# Antibody Fv substitutions against a sigma factor 70 region 4 protein

The chemical problem at this site is a mostly helical surface on which lysines, glutamates and glutamines lie among a few hydrophobic side chains. A binder that covers it displaces water from charged and polar groups and has to repay that cost. The target is an RNA polymerase sigma factor 70 region 4 type 2 domain-containing protein from Arcobacteraceae, possibly a single domain of it.

Target sequence: MNFTNSIQKHITKLVGTLKSEEELQEVLKRKFTRKEYKTFIAFEEGKSIDEIKSIVRDDEETIQKHYQTAIKKLNQELFKRELIALSFE

Starting Fv: VH: QVQLVQSGAEVKKPGASVKVSCKGSGYLFYTLNIHWVRQAPGQRLEWIGEILVIVRTAKYNQKFKGRVTLTVDISASTAYMELSSLRSEDTAVYYCARPPYIYETYGELGIWGQGTLVTVSS VL: DVVMTQSPLSLPVTPGEPASISCRSSQSLLNSNGKTYLNWYLQKPGQSPQLLIYGVSNRASGVPDRFSGSGSGTDFTLKISRVEAEDVGVYYCMQQGQLPSTFGQGTKVEIK

This is the structural model for those sequences.
Amino acid sequence: MNFTNSIQKHITKLVGTLKSEEELQEVLKRKFTRKEYKTFIAFEEGKSIDEIKSIVRDDEETIQKHYQTAIKKLNQELFKRELIALSFE
Amino acid sequence: QVQLVQSGAEVKKPGASVKVSCKGSGYLFYTLNIHWVRQAPGQRLEWIGEILVIVRTAKYNQKFKGRVTLTVDISASTAYMELSSLRSEDTAVYYCARPPYIYETYGELGIWGQGTLVTVSS
Amino acid sequence: DVVMTQSPLSLPVTPGEPASISCRSSQSLLNSNGKTYLNWYLQKPGQSPQLLIYGVSNRASGVPDRFSGSGSGTDFTLKISRVEAEDVGVYYCMQQGQLPSTFGQGTKVEIK
Repeated sequence: MNFTNSIQKHITKLVGTLKSEEELQEVLKRKFTRKEYKTFIAFEEGKSIDEIKSIVRDDEETIQKHYQTAIKKLNQELFKRELIALSFE
Repeated sequence: QVQLVQSGAEVKKPGASVKVSCKGSGYLFYTLNIHWVRQAPGQRLEWIGEILVIVRTAKYNQKFKGRVTLTVDISASTAYMELSSLRSEDTAVYYCARPPYIYETYGELGIWGQGTLVTVSS
Repeated sequence: DVVMTQSPLSLPVTPGEPASISCRSSQSLLNSNGKTYLNWYLQKPGQSPQLLIYGVSNRASGVPDRFSGSGSGTDFTLKISRVEAEDVGVYYCMQQGQLPSTFGQGTKVEIK
């Protein structure tokens, strides 16, 4: 799993440099619900819809909503602040 | 700016098919589903269906099941509605629409395409 | 299907006066999640529909406060406190909580 690439491709406007892979994972775990996190990871790893339904234990429409919500969160300004490495001044 | 732009008007004969396109711009296309609604002249609005953009499956108004197909091409930011076995009563303006906000919660449709007139005449 | 019934179907108004539009559903629109999926749209002459009110009473972005929605269960009302010339068009209620989503017949508001 490459968190930098998976996060970056879903963001329309990003200012600054993303945190490390480990830090990005921790932000996602903290800010996504458990189901949003599982769903996001499974989609980004290229799993089939049936596999994702089994992993998340939700129907097709619900797993889509989890993924869409995760991506919407990535585009919130406050969420994006959590993803960016601190710069000195 | 966020907008949905639809393909141009079409004239069809009974029994033919029509495919209307709806291109989204100004937002991440796959973050919101696309609905289709039609309006025959002088008639009320009528919901046709919704395409679940990520999983590429659709929910249909049972009235149209078997004749309508909703599809999406995410790489082109475009949704399509194809209606087959056209009848004169299918003459209508066809709209695509999406929710107004990233976080809508009532199924509300806040961004609408300009409409596509489909005329079915013998 | 959930049948949506509007009244009146034609509503001539004098500018500056209030207007009220009724919408009734054939069954309750209150969902098990506590939300009521009743939305209102305005279609101005020659235009696409535009969202006015969502979730019974919430005004959409940019909608003036002279528009208000109320109701519960099966009975809903849209009110315009003072009608302006720009408010002419056809108003639709729509339920979006049960498949298929369905619209009312529309109420044509026009200046007399």

Numbering is sequential along each chain and follows no antibody scheme. Binder residues are marked by chain, VH or VL. All structures and effects on binding are computed estimates that have not been tested by experiment. Each mutant is made from, and compared with, the best design so far, called the working design.

1. With VH Y30L applied, binding is predicted to be reduced. In CDR-H1, VH Y30 hydrogen-bonds to target H10 and rests against target H10 and I71, while its backbone bonds to target Q68. Leucine has neither the ring nor the hydroxyl, but the mutant cannot be placed reliably on the target, so its contacts are unknown. Tyrosine stays.

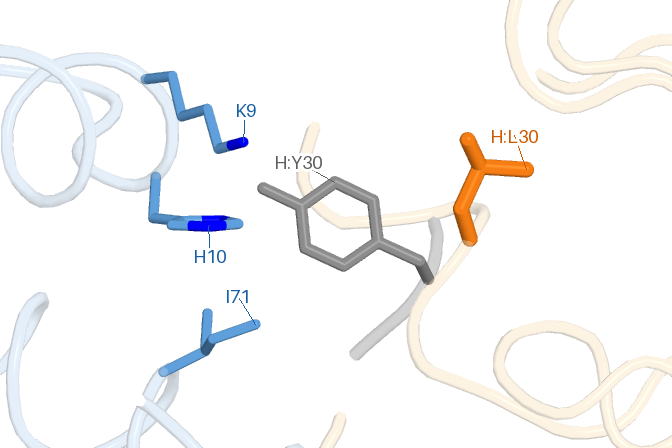
VH Y30L beside target K9, H10 and I71, with the old side chain in gray, the new one in orange and target residues in blue. Each close-up shows one of several predicted models, with close polar atoms joined by dashes; the description keeps to bonds found in a majority of the models.

2. The VH Y103T mutant is predicted to engage the target far more strongly than the working design does. In CDR-H3, the tyrosine lies against target K72, whereas the smaller threonine meets target T69. Around target K72, VH Y101 gains a packing contact and VH I102 loses one. Removing the bulky ring may let the loop settle better against the helix. The substitution is carried forward.

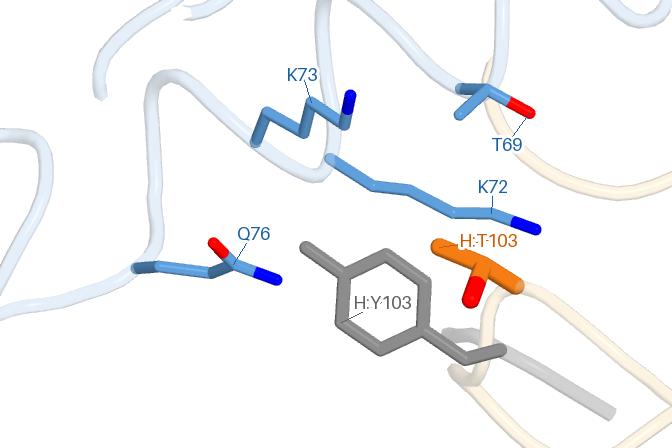
VH Y103T with target T69, K72, K73 and Q76.

3. For VH T31Q, the computed verdict is strongly destabilizing for binding. Threonine at this CDR-H1 position touches target I71 and K72. Glutamine keeps target I71 and adds a backbone hydrogen bond to target Q68, but gives up target K72. Elsewhere, VH L32 loses target K72, VH V53 loses its backbone bond to target Q64, and VH E50 is no longer near the like-charged target E61. The longer side chain seems to disturb the fit of both CDR-H1 and CDR-H2, and threonine is kept.

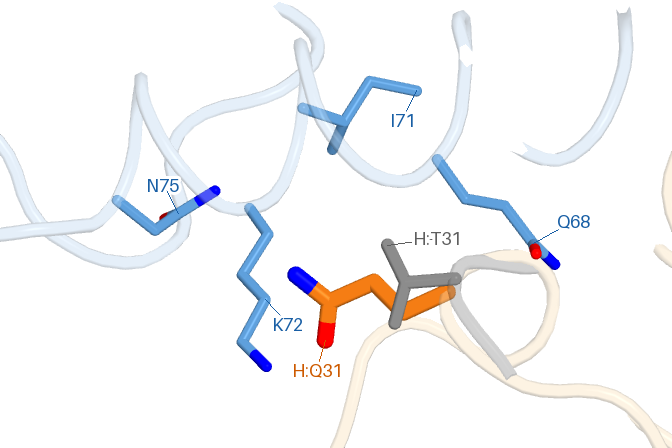
VH T31Q with target Q68, I71, K72 and N75.

4. VH I102Q is flagged as a predicted affinity gain. The isoleucine in CDR-H3 bonds to target K72 through its backbone, while the glutamine only grazes that lysine in this model. These contacts do not explain the gain, although an amide may suit an exposed loop position better than a hydrocarbon does. The substitution joins the working design.

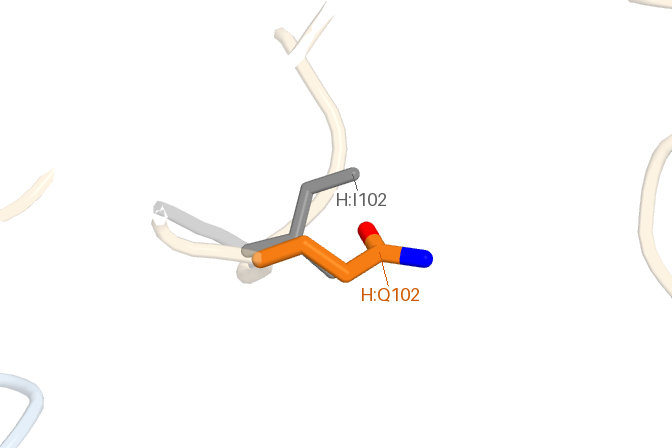
VH I102Q, with no target residue close enough to be drawn.

5. Assessed for binding, the VH Y30F mutant is expected to hold the target far less strongly than the working design. Phenylalanine retains the ring that lies against target H10 and I71 but lacks the hydroxyl for the hydrogen bond to target H10. No dependable bound arrangement emerges, so the importance of that bond is an inference from the chemistry. Tyrosine is retained.

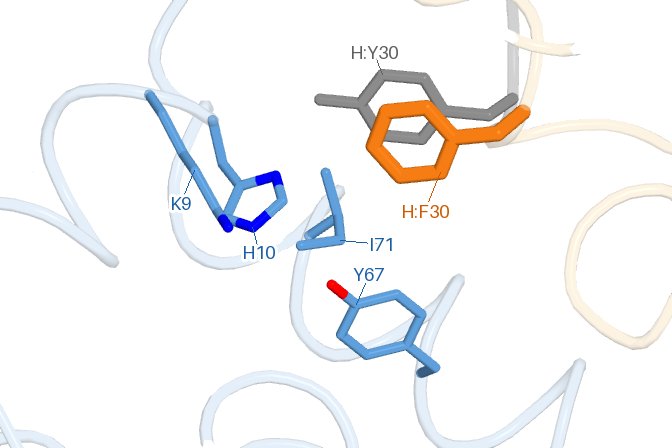
VH Y30F with target K9, H10, Y67 and I71.

6. VH I54Q is modelled as a probable large impairment. In CDR-H2, the isoleucine nestles among target F43, Q64, Y67 and Q68, and its backbone bonds to target Q64. The mutant's position on the target is uncertain. A polar amide is presumably a poor replacement for a branched hydrocarbon beside these aromatic rings, and isoleucine stays.

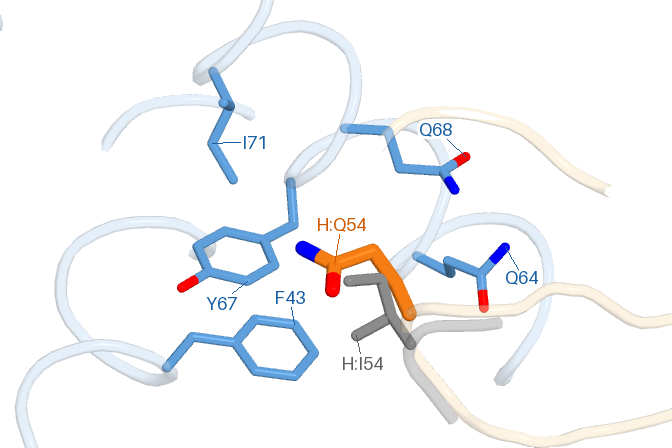
VH I54Q laid onto the earlier design's pose, with target F43, Q64, Y67, Q68 and I71.

7. With VH Y101N applied, predicted binding is roughly maintained. The tyrosine in CDR-H3 leans on target K72, which asparagine hardly reaches. That packing therefore seems to contribute little, and it is unlikely to be the main reason for the gain from VH Y103T. The working design keeps tyrosine.

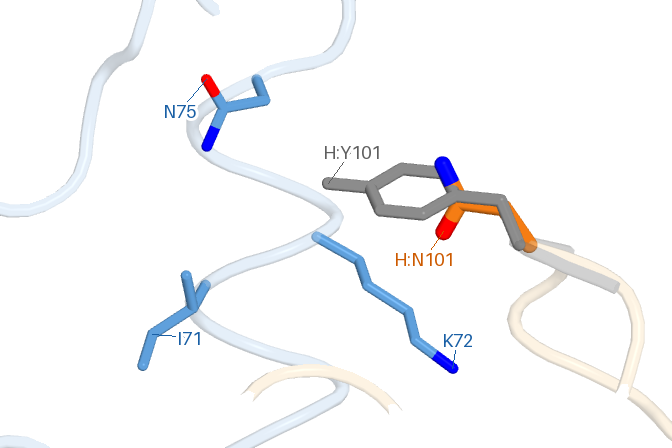
VH Y101N with target I71, K72 and N75.

8. The VH V55L mutant is computed to engage the target far less strongly than the working design does. Valine at this CDR-H2 position fits against target I49, E60 and Q64 and makes a backbone bond to target Q64. With leucine, the model finds no trustworthy placement. Both side chains are hydrophobic, so the likely problem is the extra length or different branching of leucine. Valine is kept.

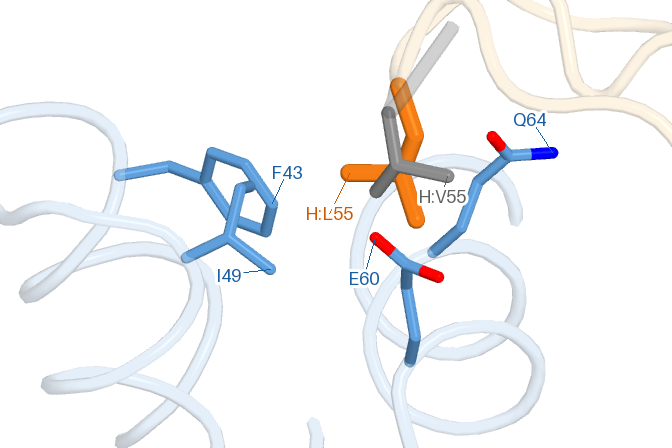
VH V55L laid onto the earlier design's pose, with target F43, I49, E60 and Q64.

9. The predicted verdict on VH N33T is strongly destabilizing for binding. The asparagine in CDR-H1 hydrogen-bonds to target Q64 and Q68, which lie a helical turn apart. The mutant complex is too uncertain to show new contacts. An amide can donate and accept through separate atoms, and the shorter threonine probably cannot span the same glutamines. Asparagine remains.

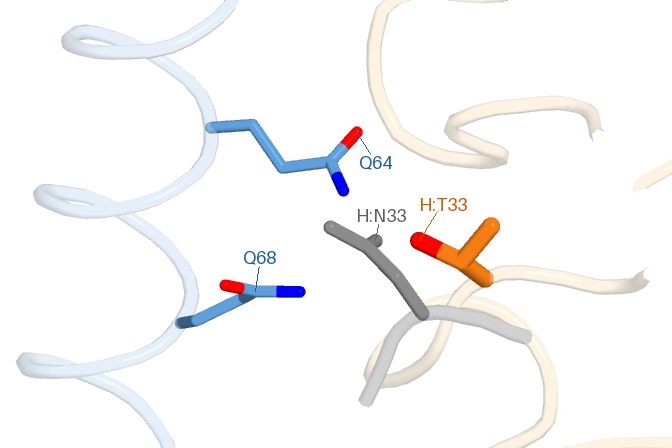
VH N33T with target Q64 and Q68.

10. VH V53S is flagged for a large predicted affinity loss. This CDR-H2 valine bonds to target Q64 through its backbone. Serine only brushes target Q64 and Q68, and VH T103 also loses its contact with target T69. Since serine has the same backbone groups, the valine side chain may serve to hold the loop in a shape that presents them. The substitution is dropped.

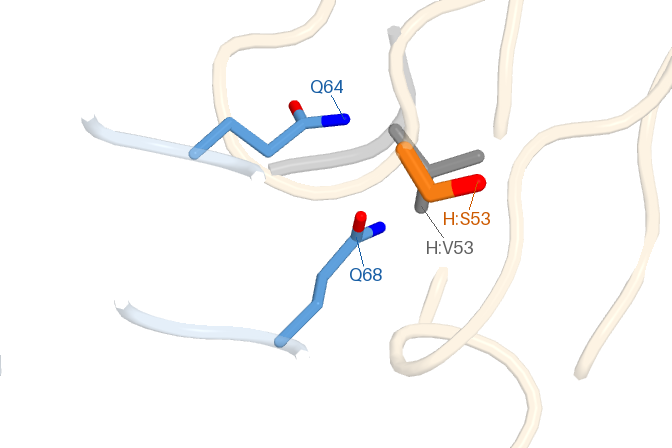
VH V53S with target Q64 and Q68.

11. When VH Y30D is assessed, its modelled binding is far weaker than that of the working design. Aspartate preserves the backbone bond to target Q68 but loses the hydrogen bond to target H10 and the packing against target H10 and I71. A short carboxylate apparently cannot replace the reach and surface of tyrosine, which stays.

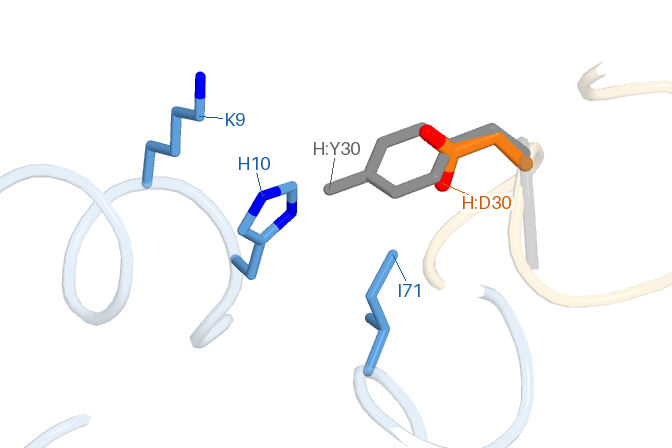
VH Y30D with target K9, H10 and I71.

12. VH L32E is modelled as a probable improvement. Leucine at this CDR-H1 position simply rests against target K72, whereas glutamate forms a salt bridge with it. Pairing the lysine's positive charge plausibly accounts for the gain, which comes even though VH T103 loses its contact with target T69. The substitution is carried forward.

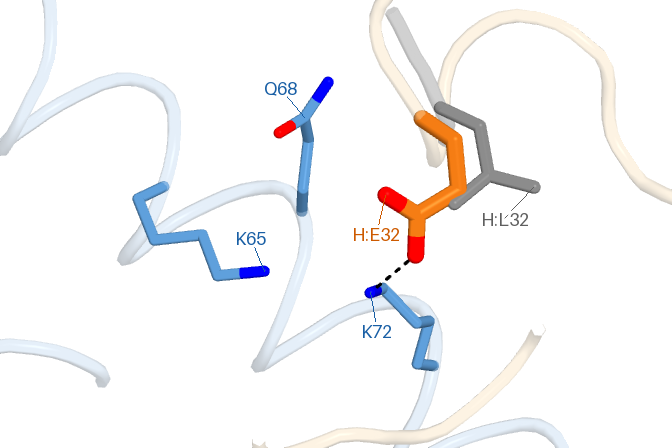
VH L32E with target K65, Q68 and K72.

13. With VH Y101R applied, binding is expected to stay about the same. In the current working design VH Y101 has no consistent contact with the target, and arginine makes none either. As with asparagine, the side chain at this position appears to matter little. The working design is unchanged.

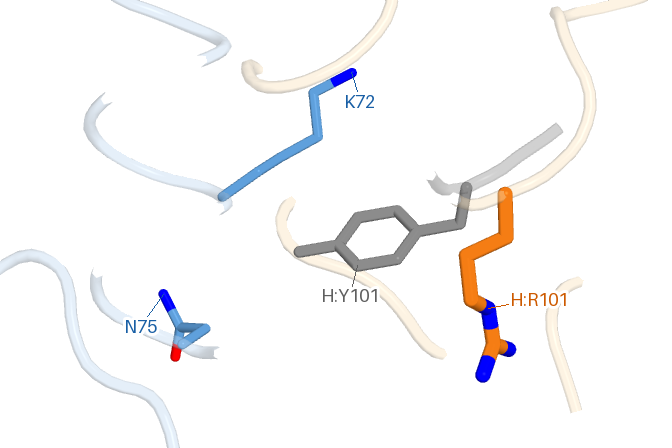
VH Y101R with target K72 and N75.

14. The VH I54L mutant is predicted to engage the target less strongly than the working design does. Leucine keeps the backbone bond to target Q64 and still lies against target Q64, Y67 and Q68, but it loses target F43. Added packing between VH E32 and target K72 does not make up the difference. The loss is milder than with glutamine, suggesting that hydrophobicity and shape both count here. Isoleucine is retained.

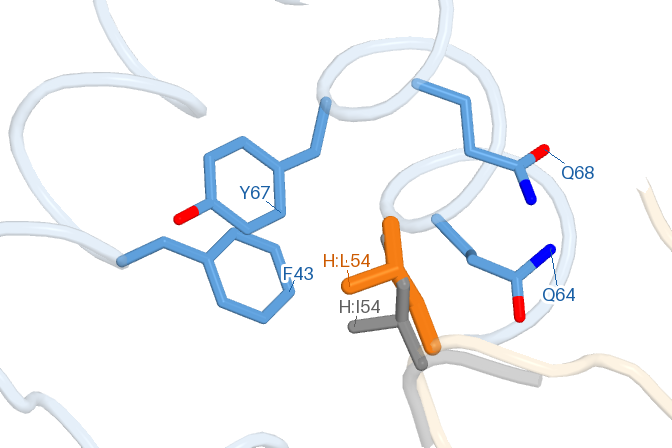
VH I54L with target F43, Q64, Y67 and Q68.

15. For VH Y30F, now in a design carrying VH E32, the computed verdict is strongly destabilizing for binding. Phenylalanine keeps the backbone bond to target Q68 and the contact with target I71, but neither bonds to nor rests against target H10. VH E32 gains packing with target K72. The pattern supports the inference that the hydroxyl secures the ring against the histidine, although the contacts do not explain why leucine cost less in the starting design. Tyrosine stays.

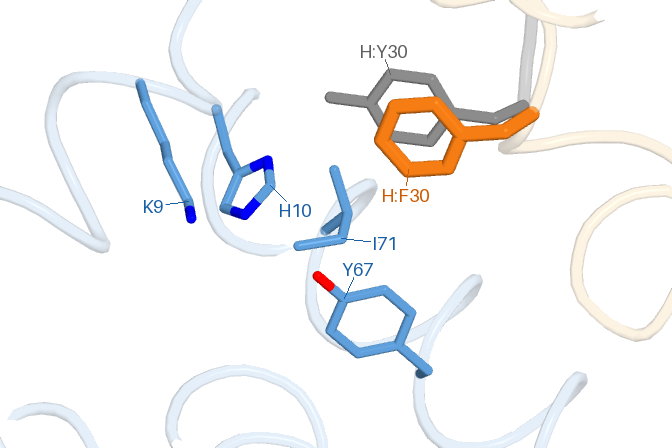
VH Y30F with target K9, H10, Y67 and I71.

16. VH E32Q is flagged as a predicted affinity loss. The salt bridge to target K72 disappears, leaving only glancing contact with target Q68 and K72. Glutamine is nearly the same size as glutamate but neutral, so this result and the earlier one with leucine both point to charge as the useful property. Glutamate is kept.

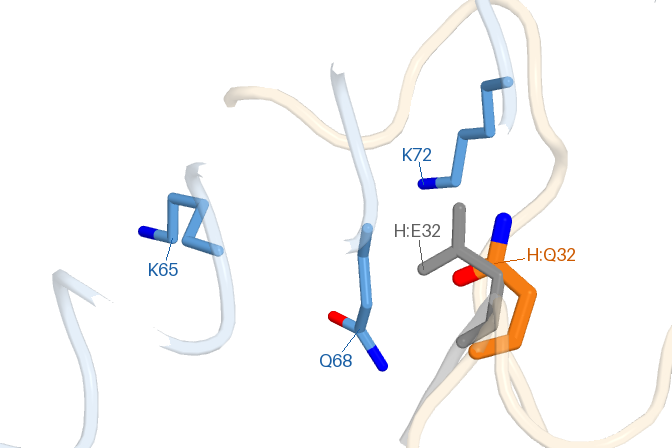
VH E32Q with target K65, Q68 and K72.

The best design overall is VH L32E/I102Q/Y103T, with VL unchanged. It is predicted to bind far better than the starting Fv, and its interface is modelled with confidence.

Final Fv: VH: QVQLVQSGAEVKKPGASVKVSCKGSGYLFYTENIHWVRQAPGQRLEWIGEILVIVRTAKYNQKFKGRVTLTVDISASTAYMELSSLRSEDTAVYYCARPPYQTETYGELGIWGQGTLVTVSS VL: DVVMTQSPLSLPVTPGEPASISCRSSQSLLNSNGKTYLNWYLQKPGQSPQLLIYGVSNRASGVPDRFSGSGSGTDFTLKISRVEAEDVGVYYCMQQGQLPSTFGQGTKVEIK

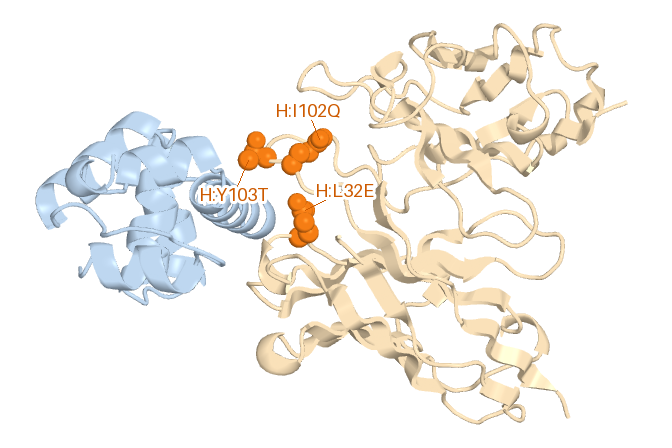
The whole final complex, with the target in pale blue, the binder in pale orange and the side chains that differ from the start as orange spheres.

The predictions favor an interface carried by CDR-H1 and CDR-H2. In CDR-H1, they favor tyrosine at VH 30 for target H10 and I71, a compact threonine at VH 31, a negatively charged glutamate at VH 32 for target K72, and asparagine at VH 33 for target Q64 and Q68. In CDR-H2, they favor the β-branched hydrophobic run of VH V53, I54 and V55, whose backbone bonds to target Q64, with VH I54 reaching target F43 and VH V55 reaching target I49. VH T57 bonds to target E60 and VH K59 pairs with target E61, but neither position is varied here.

In CDR-H3, the predictions prefer polar glutamine to isoleucine at VH 102, whose backbone bonds to target K72 in the final model, and small threonine to tyrosine at VH 103. VH 101 tolerates tyrosine, asparagine or arginine. Like charges remain close between VH E50 and target E61 and between VH E104 and target E36, at an unknown cost.

The changes to avoid, on these predictions, are removing the hydroxyl or ring at VH 30, lengthening VH 31, neutralizing VH 32, shortening VH 33, and putting polar residues at VH 53 or 54. Even leucine, a seemingly conservative choice at VH 54 or 55, is expected to weaken binding.